Engineer: The surface this nanobody covers is a stretch of strand, with neighbouring helices and loops, on ribosomal protein L30e from DPANN archaea.

The target is: MAKKVEIGKEVTEIKKAIEVGKIVIGTQRTLKSLKLGRLKKIFLANNCPQRTKDDIEYYSKIANVEVVNLEEPNEELGTICKKQFSISVLSIPKEE

The starting nanobody is: QVQLVESGGGLVQAGGSLRLSCAASGSSSFLYAMGWYRQAPGKQRELVAAIDYSGDTAYADSVKGRFTISRGNAKNTVYLQMNSLSVEDTAVYYCAASRRYTAGSFYDPEAYDYWGQGTQVTVSS

Here is the predicted structure of the unmutated complex.
């Protein structure tokens, strides 16, 4: 059997981060935290605007921060985070 | 869902060349890395070559200088040009792709989200 993508793994990771209050929501907050060296991992919705994606990828490669392209669209990330708006970018800060 | 379709495997004489192709299909526009792993009978699967979204590459020491990985114009296709083949290159070659990226992930098979069915390369002496 061909190996399947573990899509639920990323969503589970995001939900756990929300549970403990260790999630950064949104593009501007993520870019700020990324440039300050405060992030461990970044998630992009499958419909994240290209300009946003390019910026995140550029700084993430320099900072050696893991970036994941999710299969979920930004509307679903909004739902997962229990927000009334779509979310294109989520990130997890480094451990203290 | 991404599917990886390999082609180009087969039988070749030692010293010969072979070109493998792998095309990603489905919802594949967001792949950060693609590459080739191989597994010979009785051995563990090992990295052969990989290329990321920015064009950076990695190669196993055993193939460096003989194999070249490249991306096609469509960016969801990778090629492995294999020159100066020897019997030790005989293996099943698997295409792999990932939706994630960090430095060093080329060498970790667990970092790859999608795998092809494999294509046999047999080098005869």

Analyst: Every structure and binding outcome here is computed rather than measured. Numbering runs sequentially along each chain and follows no antibody scheme.

Engineer: The first mutant has Y to V at position 32 in CDR1 and Y to R at 114 in CDR3. Y32 lies against target E57, V67, V68 and N69, hydrogen-bonding to E57 and N69, while Y114 hydrogen-bonds to E71. The effect on binding?

Analyst: It is predicted to be greatly impaired, with no reliable pose. Valine probably cannot span tyrosine's contacts, though either substitution could be responsible.

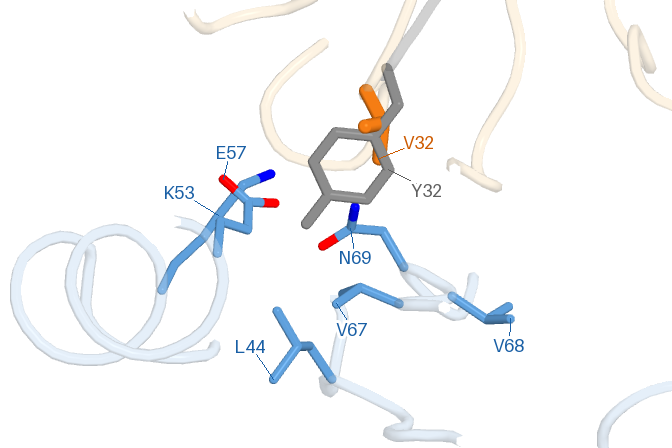
Y to V at 32, old side chain gray and new orange, with target residues including E57 and N69 in blue. These views use one predicted model apiece and draw its polar contacts as dashes; a bond that most other predictions lack is treated as absent in the text.

Engineer: Take Y to K at 32 with Y to N at 53 in CDR2. Both tyrosines touch target E57, and Y53 hydrogen-bonds to its backbone. What happens to complex formation?

Analyst: It is predicted to be strongly disfavoured, and no clear pose emerges. Losing both rings may leave too little surface to pack against the target.

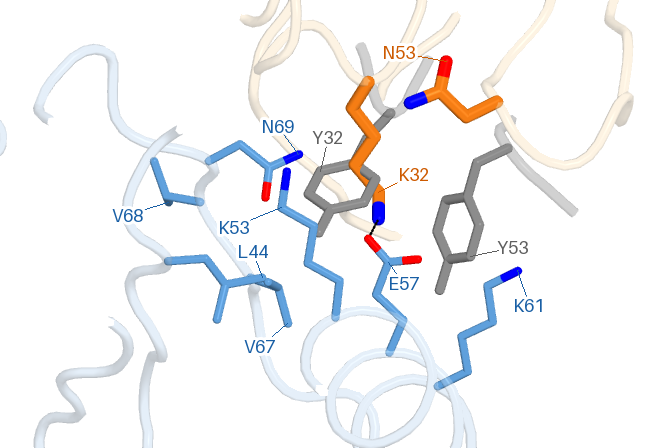
Y to K at 32 and Y to N at 53, near target E57, K61 and N69.

Engineer: Consider D to Q at 56, D to M at 113 and Y to R at 114. D56 salt-bridges target K61, D113 touches V5 near E10, and Y114 bonds to E71. Where does this mutant stand?

Analyst: Far behind the start in predicted binding, without a dependable pose. Removing a possible repulsion from target E10 apparently cannot offset the other changes.

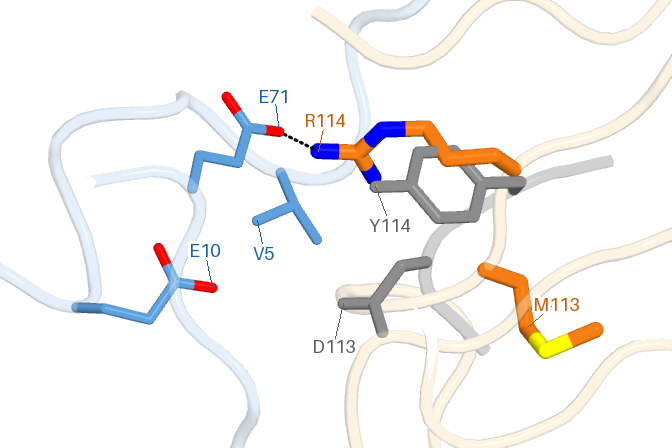
Y to R at 114 and D to M at 113, near target V5, E10 and E71.

Engineer: What about S to Q at 54 with R to N at 99? S54 hydrogen-bonds to target K61. R99 salt-bridges target E10 and E71 and pairs backbones with N69.

Analyst: That impairs predicted binding and leaves the pose uncertain. Asparagine lacks arginine's reach and charge, which may matter between two glutamates.

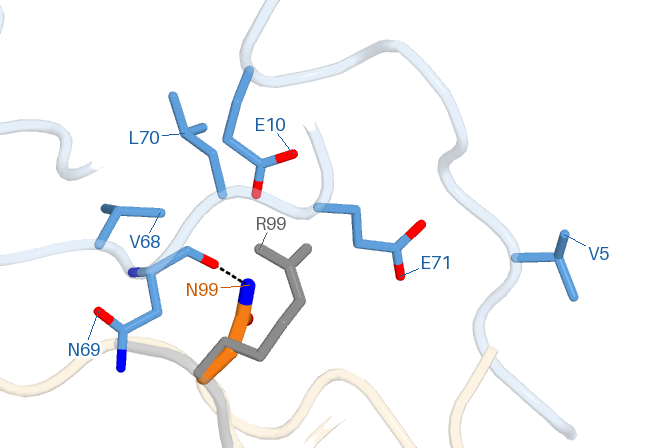
R to N at 99, near target E10, N69 and E71.

Engineer: Predict the outcome of T to L at 102 and F to L at 106, both in CDR3. T102 hydrogen-bonds to target N64 and touches E66, while F106 has no lasting contact.

Analyst: Complex formation is predicted to be favoured, so this becomes the working design. L102 rests against target N64, V65 and E66, while binder F30 stops packing against N69. Broader packing may outweigh the lost hydrogen bond, though L106, still without steady contact, could contribute indirectly.

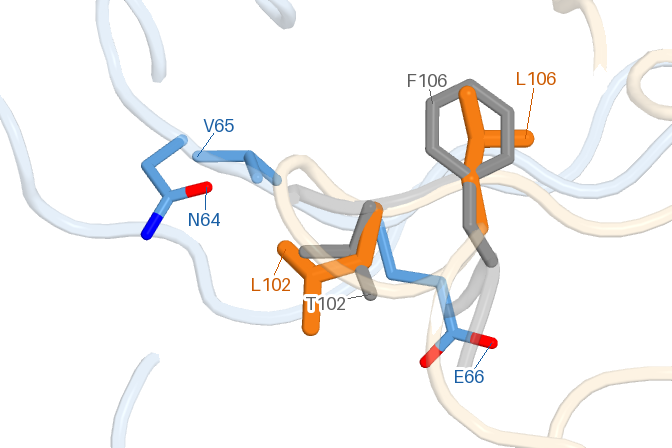
T to L at 102 and F to L at 106, with target N64, V65 and E66.

Engineer: Where does Y to N at 32 with D to A at 52 stand? Y32 spans target E57 and the strand, and D52 salt-bridges K61.

Analyst: Far behind the working design in the predictions, with no trustworthy pose. Asparagine probably covers less of the strand, and alanine cannot form a salt bridge.

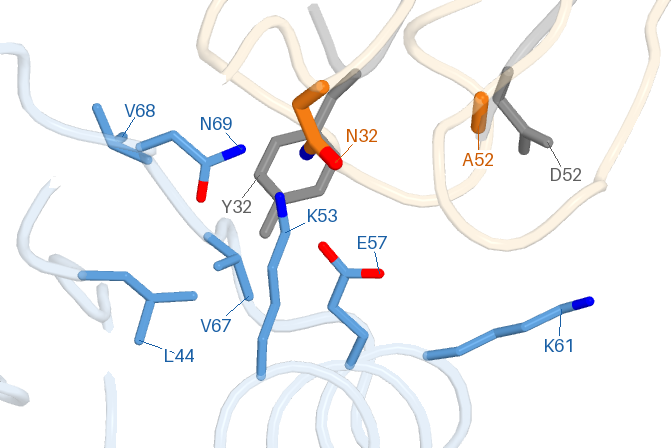
Y to N at 32 and D to A at 52, near target E57, K61 and V67.

Engineer: Now combine Y to N at 32, S to W at 54 and R to Y at 99. The originals touch the target's strand, K61, and E10 and E71, respectively. And binding?

Analyst: Severely impaired, by prediction, and the placement is unresolved. Contacts in all three CDRs change together, so no single cause can be assigned.

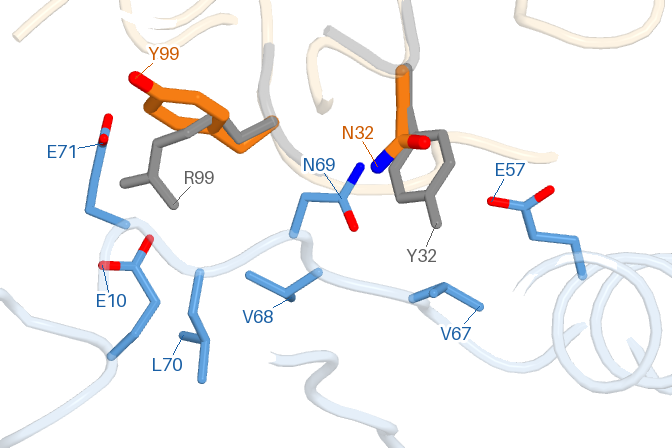
R to Y at 99 and Y to N at 32, overlaid on the earlier pose near target E10, E57 and E71.

Engineer: What do S to P at 29 and R to K at 100 do to complex formation? S29 hydrogen-bonds to the backbone of target L70, and R100 lies against V68.

Analyst: It is expected to be strongly disfavoured, with no settled pose. Proline removes a hydroxyl and may distort CDR1, while lysine keeps the charge but may pack differently from arginine.

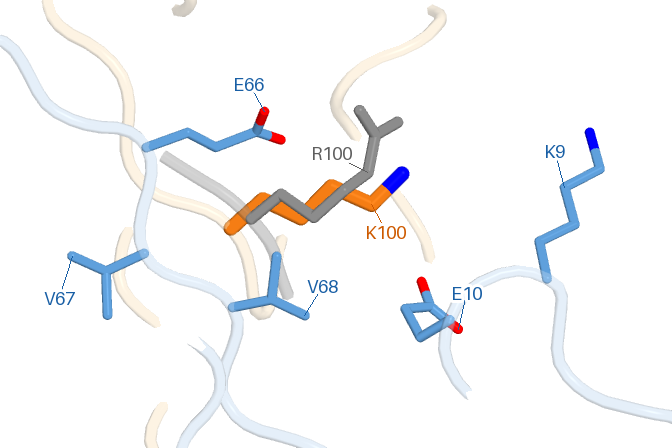
R to K at 100, near target K9, E10, E66 and V68.

Engineer: How does Y to N at 32 with D to Y at 56 compare? Y32 covers target E57 and the strand, and D56 pairs with K61.

Analyst: Its predicted binding falls far behind, and its contacts cannot be read reliably. A new ring in CDR2 seemingly cannot make up for losing both the CDR1 ring and a negative charge.

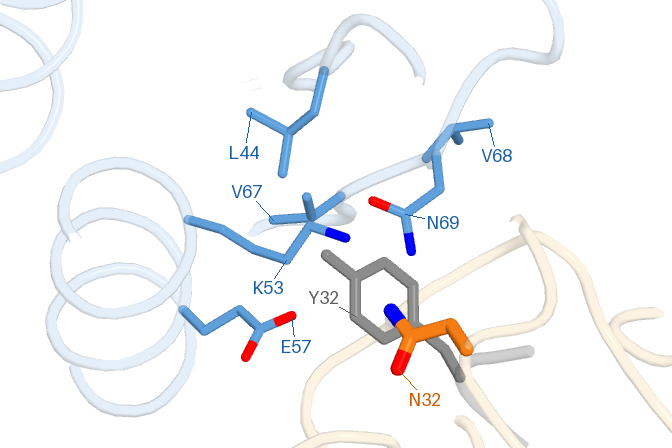
Y to N at 32, near target E57, V67, V68 and N69.

Engineer: Take F to G at 30 and A to I at 33, in CDR1. F30 makes a backbone hydrogen bond to target N69, and A33 has no regular contact. The effect on binding?

Analyst: A large predicted improvement, and both join the working design. G30 keeps that bond, and I33 makes no steady contact. Binder R100 takes over the target E10 salt bridge from R99, which also loses one bond to N69, and binder Y101 gains contact with K61. The loops may settle better, but the local contacts don't explain the gain.

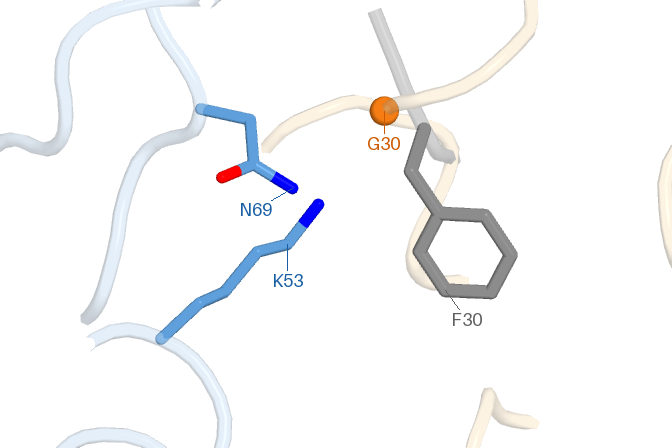
F to G at 30, near target K53 and N69.

Engineer: Predict the outcome of R to L at 99 and Y to L at 101. R99 salt-bridges target E71 and Y101 touches K61, while their backbones pair with N69 and V67.

Analyst: Complex formation is predicted to be strongly disfavoured. Both backbone bonds survive and L101 touches target E57 and K61, but the E71 bridge goes and binder L102 loses V65. Backbone pairing alone seems insufficient.

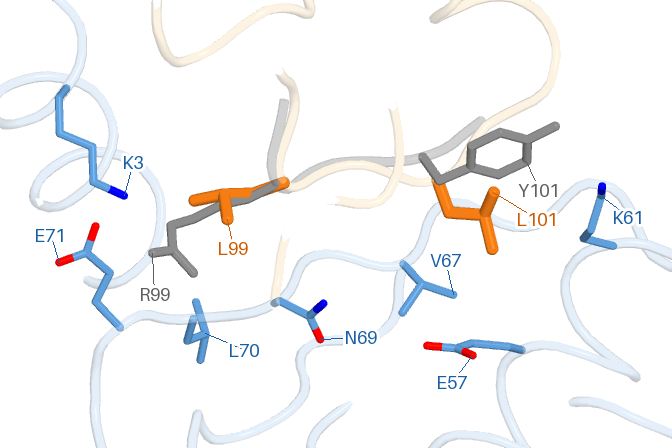
R to L at 99 and Y to L at 101, near target K61, V67, N69 and E71.

Engineer: Where does D to E at 52 with Y to R at 53 stand? D52 pairs with target K61, and Y53 leans on E57 and bonds to its backbone.

Analyst: Far behind in computed binding. Yet E52 keeps its bridge, R53 forms one with target E57, and binder R99 regains its lost E10 and N69 contacts. Ring packing or aspartate's shorter reach may matter more than extra charge pairs.

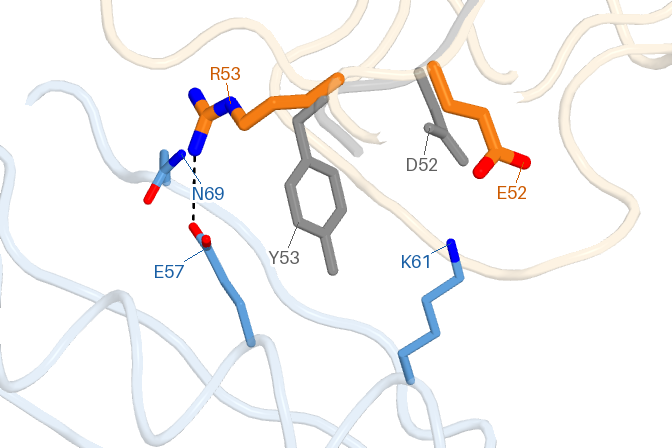
Y to R at 53 and D to E at 52, near target E57 and K61.

Engineer: And binding with D to Q at 52 and D to I at 113? D52 salt-bridges target K61, while D113 currently has no stable contact.

Analyst: Greatly impaired in the model. Q52 only grazes target K61, and I113 packs against V5. Losing the salt bridge is the likelier cause, though it is not isolated.

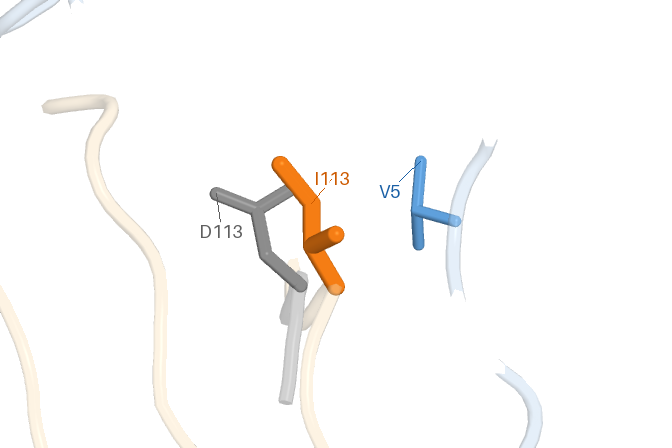
D to I at 113, beside target V5.

Engineer: What is expected from R to N at 100 and Y to M at 114? R100 salt-bridges target E10 and touches V68, and Y114 hydrogen-bonds to E71.

Analyst: Complex formation is predicted to be heavily disfavoured, with no convincing pose. Short, neutral asparagine may not reach arginine's partners, and methionine lacks tyrosine's ring and hydroxyl.

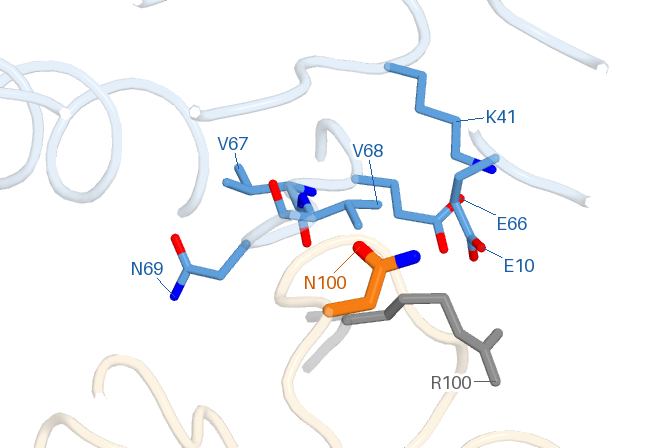
R to N at 100, overlaid on the earlier pose near target E10, E66 and V68.

Engineer: Consider Y to F at 53, Y to R at 107 and D to L at 108. Y53 packs and hydrogen-bonds at target E57, and the two CDR3 residues have no persistent contact. Where does that stand?

Analyst: Ahead in predicted binding, so all three are kept. F53 still lies against target E57, suggesting the hydroxyl is dispensable, while R107 and L108 make no steady contact. Binder S27 gains contact with E71, R99 a bond to N69, and D113 a salt bridge with K9. Binder R100 loses its E10 bridge and Y114 its E71 bond. The credit cannot be divided among the substitutions.

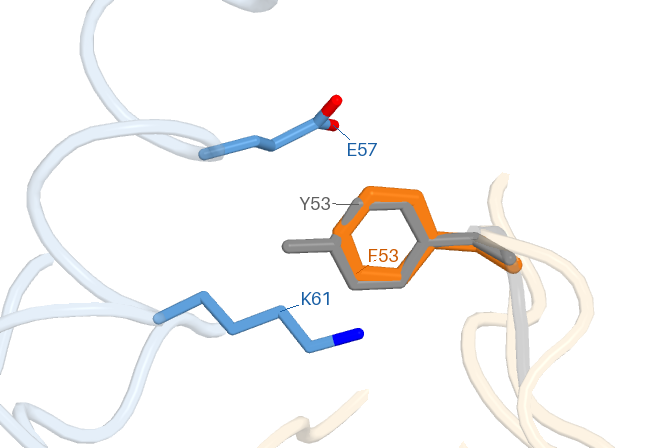
Y to F at 53, near target E57 and K61.

Engineer: Take G to F at 30, F to Y at 53 and A to G at 103. G30 bonds to target N69, F53 touches E57, and A103 just brushes K61 and N64. And binding?

Analyst: It is predicted to be impaired. F30 keeps its bond, and binder Y53, G103 and S29 gain hydrogen bonds to target E57, N64 and L70, respectively. However, binder Q1 and S27 lose E71, and D113 loses K9. Shifted loops may cost more than the new bonds supply.

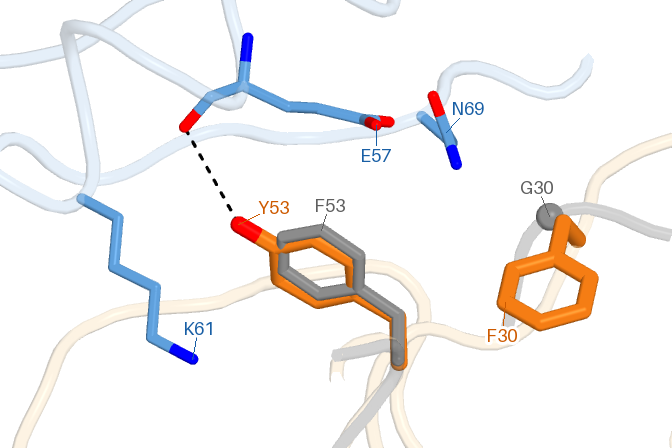
F to Y at 53 and G to F at 30, near target E57, K61 and N69.

Engineer: Which design is best overall?

Analyst: The one carrying G30, I33, F53, L102, L106, R107 and L108. Its modelled interface is confident, and its predicted binding is far better than the start's.

Its sequence is: QVQLVESGGGLVQAGGSLRLSCAASGSSSGLYIMGWYRQAPGKQRELVAAIDFSGDTAYADSVKGRFTISRGNAKNTVYLQMNSLSVEDTAVYYCAASRRYLAGSLRLPEAYDYWGQGTQVTVSS

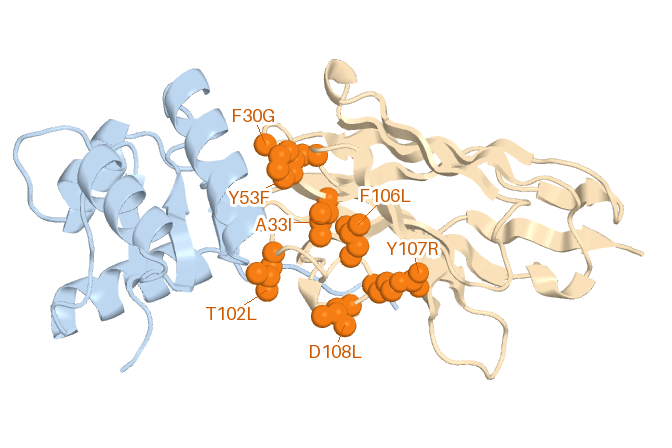
The final complex, target pale blue and binder pale orange, with side chains that differ from the start as orange spheres.

Engineer: What does this target want from a binder?

Analyst: The predictions favour a CDR3 whose backbone pairs with target V67 and N69, with arginines at 99 and 100, tyrosine at 101, and leucine at 102 against target N64 to E66. They favour binder Y32 across the helix and strand, an aromatic ring at 53 against target E57, and binder D52, S54 and D56 around target K61. Glycine at 30 and isoleucine at 33 are favoured as a pair.

They argue against replacing binder Y32, Y114 or either arginine, removing the ring at 53, or neutralising the CDR2 aspartates, although each warning rests on combined substitutions. Extra salt bridges or hydrogen bonds alone do not ensure better predicted binding.